Student: How can a binder cover an exposed tryptophan while satisfying the charged and polar groups around it? That is the problem posed by this site on a YdhG-like domain-containing protein from Alphaproteobacteria.

The target sequence is: MTDPLADPPFIDPQVARRFAEFPVELRAGLLELRAMIFAVAARLPEIGRIEETLKWGQPAYLTPETKAGSTLRLGMPKTGGFAIYAHCQSRIIPTFRDRFPQDFTYEGNRAVLFEPGAALPEDKLSFLIAHALRYHLRQSRAS

The starting minibinder, 64 residues long, is: QKKFEYTDEDMDDLVDLFQESGYPVELEGFKAFLKERGVGLSDKQMEELFRLFLRELRKLARRQ

Here is the predicted structure of the unmutated complex.
Amino acid sequence: MTDPLADPPFIDPQVARRFAEFPVELRAGLLELRAMIFAVAARLPEIGRIEETLKWGQPAYLTPETKAGSTLRLGMPKTGGFAIYAHCQSRIIPTFRDRFPQDFTYEGNRAVLFEPGAALPEDKLSFLIAHALRYHLRQSRAS
Amino acid sequence: QKKFEYTDEDMDDLVDLFQESGYPVELEGFKAFLKERGVGLSDKQMEELFRLFLRELRKLARRQ
Repeated sequence: MTDPLADPPFIDPQVARRFAEFPVELRAGLLELRAMIFAVAARLPEIGRIEETLKWGQPAYLTPETKAGSTLRLGMPKTGGFAIYAHCQSRIIPTFRDRFPQDFTYEGNRAVLFEPGAALPEDKLSFLIAHALRYHLRQSRAS
Repeated sequence: QKKFEYTDEDMDDLVDLFQESGYPVELEGFKAFLKERGVGLSDKQMEELFRLFLRELRKLARRQ
């Protein structure tokens, strides 16, 4: 059974099931972040297709054809709310925090945290998502 | 069954999630953690993963 509001529709039934298992107050925000990931990926042909799967029980977003990206994950931090996660040893979260130090709540070098029902500014979050999805591309490496 | 290969990034993510969870660092706690997350591994696969997880923890401790 798939969520009729999911955009794009789910392909992997295990991922669809995981989204259905999120508390209802968090699910809309997580689906919105999901839609942003796919929307940004659609604007980046250099990364190839995006793959949605589960990693350690979390929805995860990879670029298997090109290996251009570092994995993004969606989930629920222990402190409550919902979050988008990037690899904690990468520069993804630190770079985003340096750009937007006051716009978001961060958890270390690994996550941007959101309260239930938070507005999710796509223009700013697209910067984070694009950075992650292109992380290993030669032209995106900082000198 | 997929290959039992995990990238360094996958292992970093696993350590991060486990440490947040509060489960004890022992085989039975690790198995409980994986089962709670719905990670579909056999007992043998979970034991093997635990050995890799411990190796990753030792690497992080040596960096300290």

Tutor: Its first helix supplies most of the contacts. All structures and binding effects here are inferred by computation, not observed. Each step mutates the reference, meaning the best design so far.

Student: The first mutation is Leu41→Met, at a binder loop residue with no lasting target contact. What happens?

Tutor: Predicted binding is essentially unchanged, so leucine stays. Methionine only grazes the target's Trp56, probably too lightly to matter.

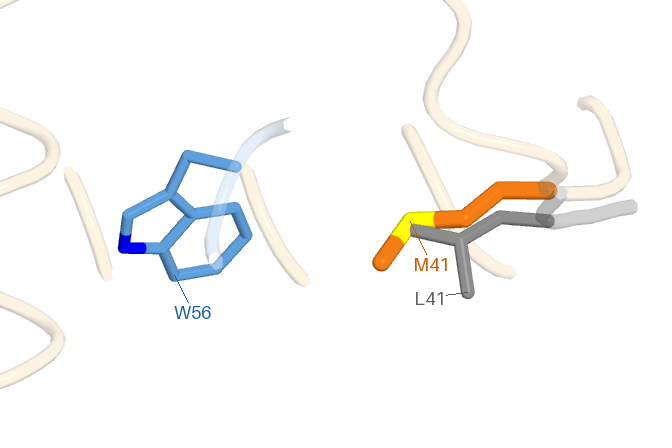
Leu41→Met is shown near target Trp56, with the old side chain gray, the new one orange and the target blue. Here and below, any dashes link polar atoms that lie close in one sampled model; the text follows the consensus of the predictions, so the two can differ.

Student: In the first helix, Asp16 lies against target Arg110 and forms a salt bridge with it. What about Asp16→His?

Tutor: The modelled interface improves, and His16 enters the reference. Histidine rests on Arg110 without the salt bridge. Elsewhere, binder Asp12 gains contacts with target Cys88 and Gln89, and binder Arg37 with target Trp56, which may outweigh that loss and a lost hydrogen bond from binder Glu20.

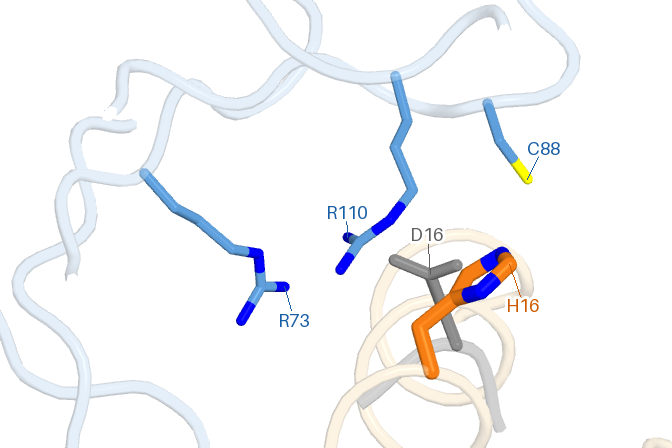
Asp16→His is shown with target Arg73, Cys88 and Arg110.

Student: Its neighbour Leu17 sits against target Trp56 and Gln58. How does Leu17→Met fare?

Tutor: It is predicted to destabilize the complex, so leucine remains. Methionine reaches the same partners, but binder Arg37 loses its packing and hydrogen bond with Trp56. Branched leucine may organize this cluster better.

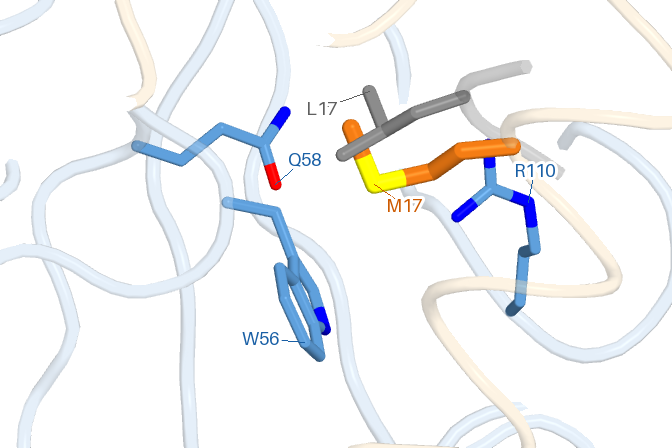
Leu17→Met appears with target Trp56, Gln58 and Arg110.

Student: Earlier in that helix, Glu9 hydrogen-bonds to target Ser70 and Thr71 and touches His87. What does Glu9→Gln do?

Tutor: Predicted binding is improved, and Gln9 is carried forward. It keeps the His87 contact and the bonds to Ser70 and the Thr71 backbone, while packing replaces the bond to Thr71's side chain. A neutral amide is probably cheaper to withdraw from water than a carboxylate.

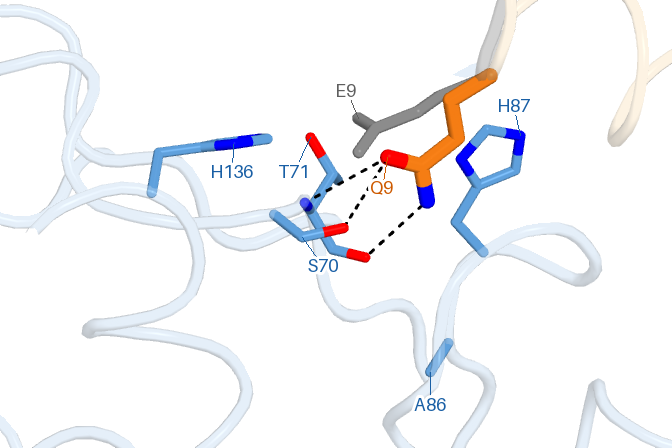
Glu9→Gln is shown with target Ser70, Thr71 and His87.

Student: And Met11→Val, at a first-helix position without a steady target partner?

Tutor: That variant is less likely to bind, by the model, and is dropped. Valine has no partner either, so direct contacts don't explain it. Its lower preference for helices might contribute.

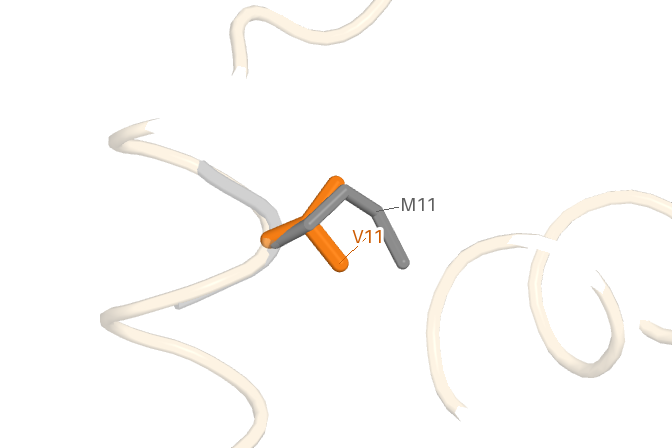
Met11→Val is shown with no target residue close enough to draw.

Student: Binder Glu20, further along the helix, touches target Lys78 near the negative charge of target Glu107. What follows from Glu20→Asp?

Tutor: The modelled interface holds about level, and glutamate stays. The shorter acid still touches Lys78 and remains near Glu107, so any repulsion probably persists.

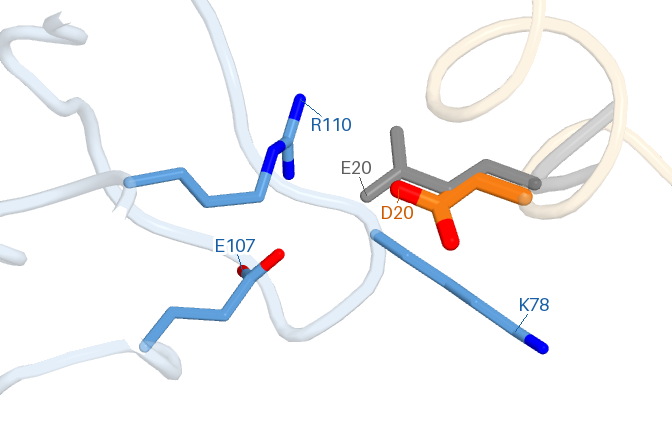
Glu20→Asp appears with target Lys78, Glu107 and Arg110.

Student: Binder Gln9 hydrogen-bonds to target Ser70 and the Thr71 backbone. What about Gln9→Tyr?

Tutor: Predicted binding is sharply reduced, so Gln9 remains. The ring lies against target Thr71, Arg73, Ala86 and His87, but both hydrogen bonds vanish, as does binder Asp12's bond to His87. Broader packing apparently cannot replace them.

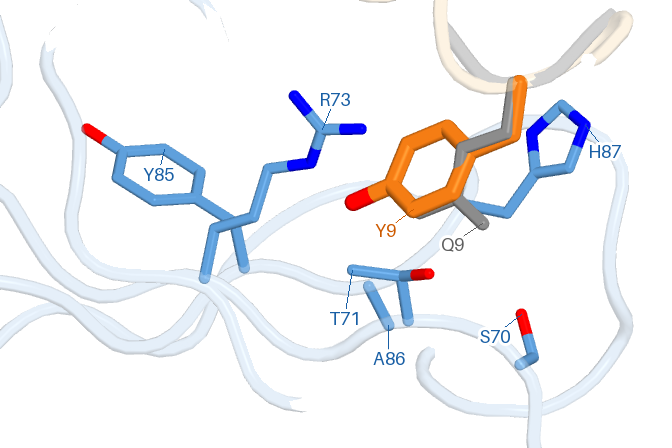
Gln9→Tyr is shown with target Ser70, Thr71, Arg73, Ala86 and His87.

Student: And Gln9→Met, starting from those same glutamine contacts?

Tutor: The modelled interface deteriorates greatly, and the mutation is discarded. Methionine retains packing against target Thr71 and His87 but loses the same hydrogen bonds. Since it is about glutamine's size, missing polarity is a likelier explanation than bulk.

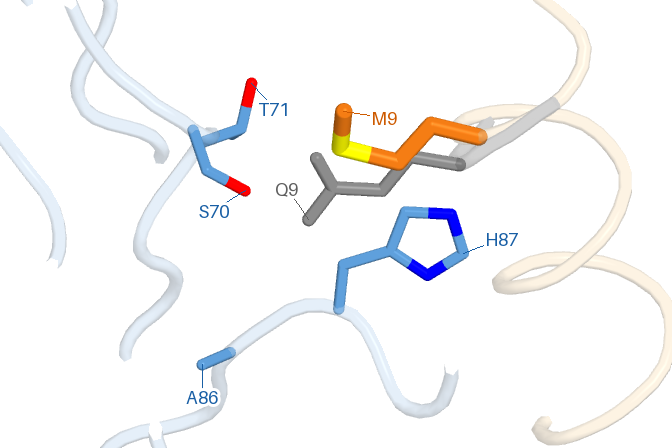
Gln9→Met appears with target Ser70, Thr71, Ala86 and His87.

Student: Binder His16 rests on target Arg110. How does His16→Asn compare?

Tutor: By the model, it is about as likely to bind, so histidine stays. Asparagine also lies against Arg110, suggesting that a neutral polar side chain can serve here without a ring.

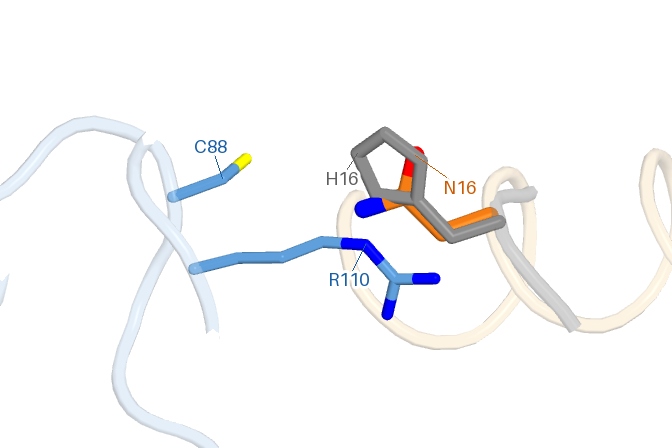
His16→Asn is shown with target Cys88 and Arg110.

Student: In the loop before the first helix, Tyr6 leans on target Trp56. What does Tyr6→Val do?

Tutor: It is predicted to stabilize the complex, and Val6 joins the reference. Valine hardly reaches Trp56, but binder Asp10 now packs against that residue. Removing the bulky ring may let the helix settle more comfortably.

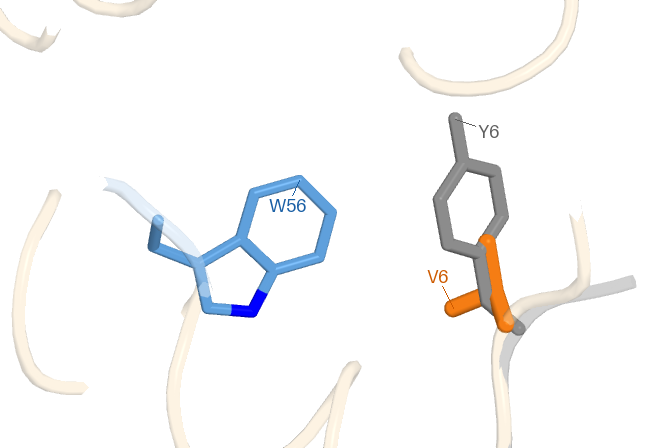
Tyr6→Val appears beside target Trp56.

Student: With Val6 in place, Gln9 still bonds to target Ser70 and Thr71 and packs against Thr71 and His87. What about Gln9→Glu?

Tutor: Predicted binding is reduced, so glutamine is retained. Glutamate trades the Thr71 packing for a hydrogen bond, and binder His16 loses a bond to target Glu107. The comparison again suggests that charge is costly here.

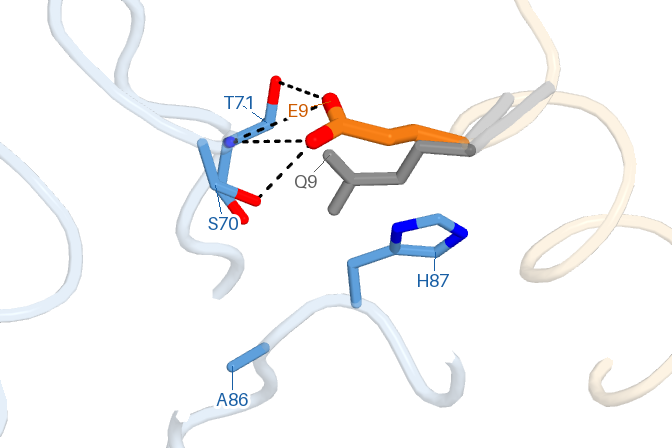
Gln9→Glu is shown with target Ser70, Thr71, Ala86 and His87.

Student: Binder Glu20 still touches target Lys78, close to Glu107. How does Glu20→Asp fare in this reference?

Tutor: There is no appreciable shift in predicted binding, and Glu20 stays. Aspartate keeps the same neighbours, so the acid's length seems unimportant.

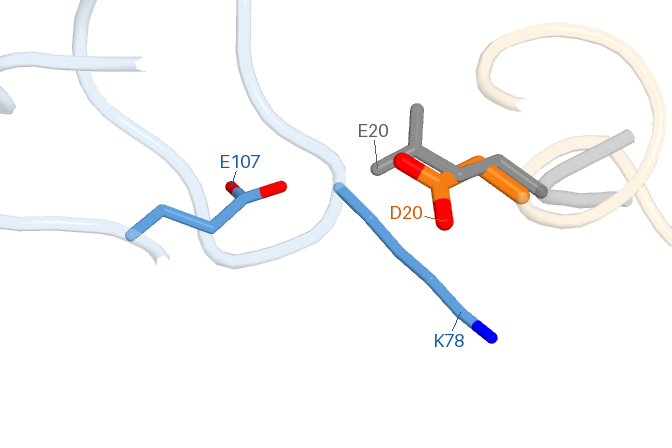
Glu20→Asp appears with target Lys78 and Glu107.

Student: In the binder's third helix, Arg62 has no persistent target contact. What happens with Arg62→Ala?

Tutor: The modelled interface neither improves nor deteriorates noticeably, leaving the reference as it is. Alanine makes no steady contact either, consistent with a position outside the interface.

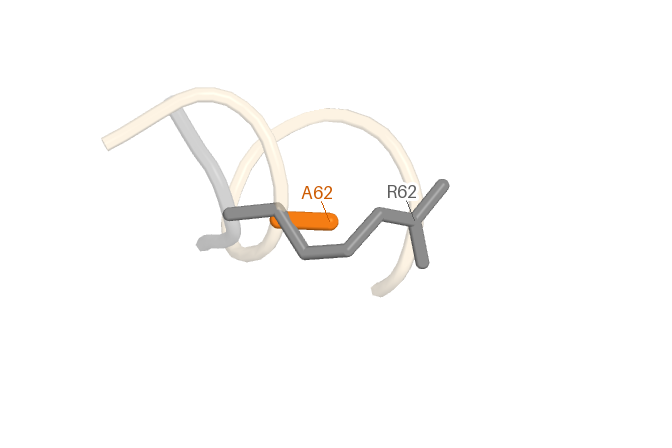
Arg62→Ala is shown with no target residue nearby.

Student: And Lys44→Gln, in the same helix and also without a regular target partner?

Tutor: Predicted binding is about the same, so lysine remains. Glutamine finds no partner, and a salt bridge appearing between binder Asp10 and target Arg73 brings no evident benefit.

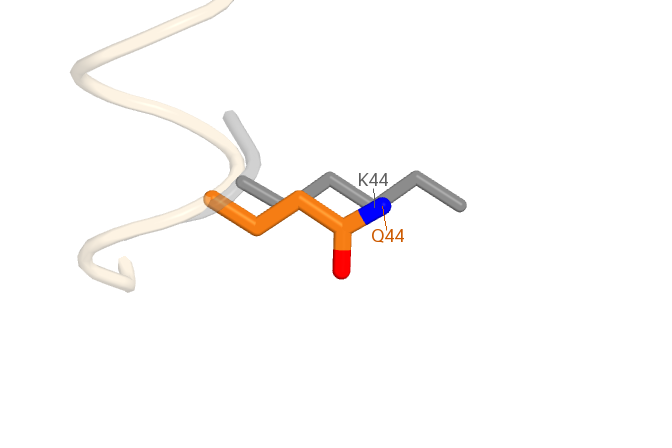
Lys44→Gln is shown with no target residue within drawing range.

Student: Back in the first helix, Asp13 packs against target Arg73 and forms a salt bridge with it. What about Asp13→Trp?

Tutor: It is predicted to destabilize the complex severely, and Asp13 is kept. Tryptophan touches target Trp56, Gln58, Arg73 and Tyr85, even hydrogen-bonding to Gln58. However, the salt bridge disappears, and binder Asp12 loses its bond to target His87 and its contact with Cys88. Lost charge pairing and crowding may both contribute, although binder Asp10 now pairs with Arg73.

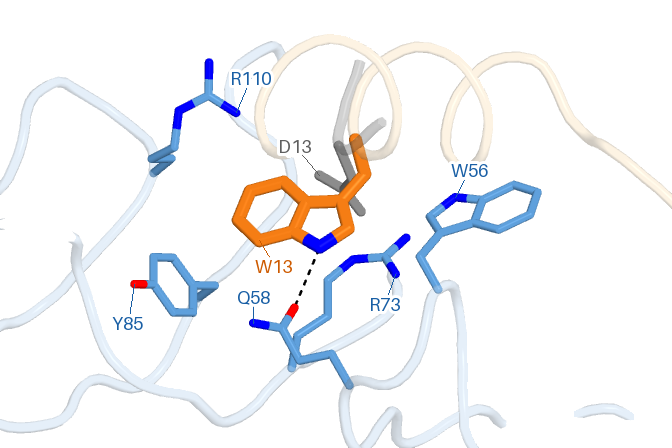
Asp13→Trp appears with target Trp56, Gln58, Arg73 and Tyr85.

Student: What does Glu20→Tyr do, where the binder's acid lies against target Lys78 and near Glu107?

Tutor: By the model, this variant is far less likely to bind, and it is set aside. Residue 20 now hydrogen-bonds to Lys78 through its own backbone but no longer packs against it. An acid may suit this lysine's surroundings despite nearby Glu107, or the ring may simply fit poorly.

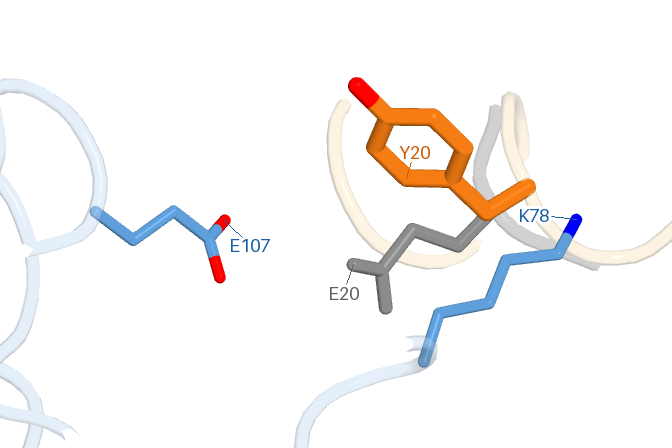
Glu20→Tyr is shown with target Lys78 and Glu107.

Student: Which design is best overall?

Tutor: The one carrying Tyr6→Val/Glu9→Gln/Asp16→His. Its predicted binding is greatly improved over the start, and its interface is modelled with confidence.

Its sequence is: QKKFEVTDQDMDDLVHLFQESGYPVELEGFKAFLKERGVGLSDKQMEELFRLFLRELRKLARRQ

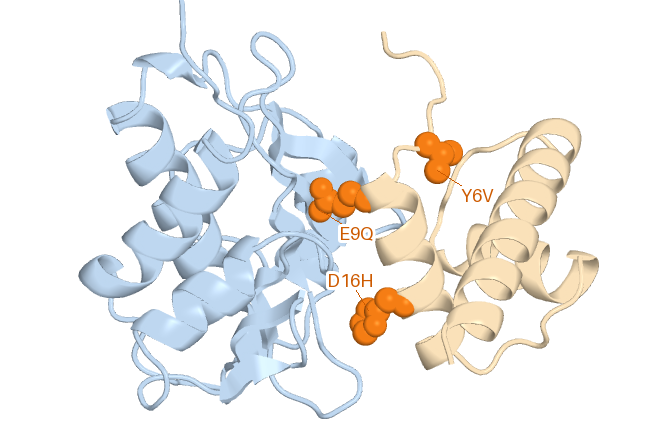
The final complex shows the target in pale blue and the binder in pale orange, with binder Val6, Gln9 and His16 as orange spheres.

Student: So what does this target want from a binder?

Tutor: The predictions favor a hydrophobic cradle for target Trp56, formed by binder Leu14, Leu17, Leu34, Val39 and Leu49, with Arg37 bonding to the tryptophan's backbone. Nearby, valine is preferred to tyrosine at binder position 6, and leucine to methionine at 17.

Along the first helix, they favor matched polar groups. Binder Asp10 and Asp13 pair with target Lys55 and Arg73, respectively, while binder Asp12 bonds to target His87 and Gln89. Binder position 9 does best with a neutral amide, 16 with histidine or asparagine, and 20 with either acid.

They argue against valine at 11, methionine at 9, and the aromatic replacements tried at 9, 13 and 20. Touching more of this target is not predicted to make up for losing well-placed polar partners.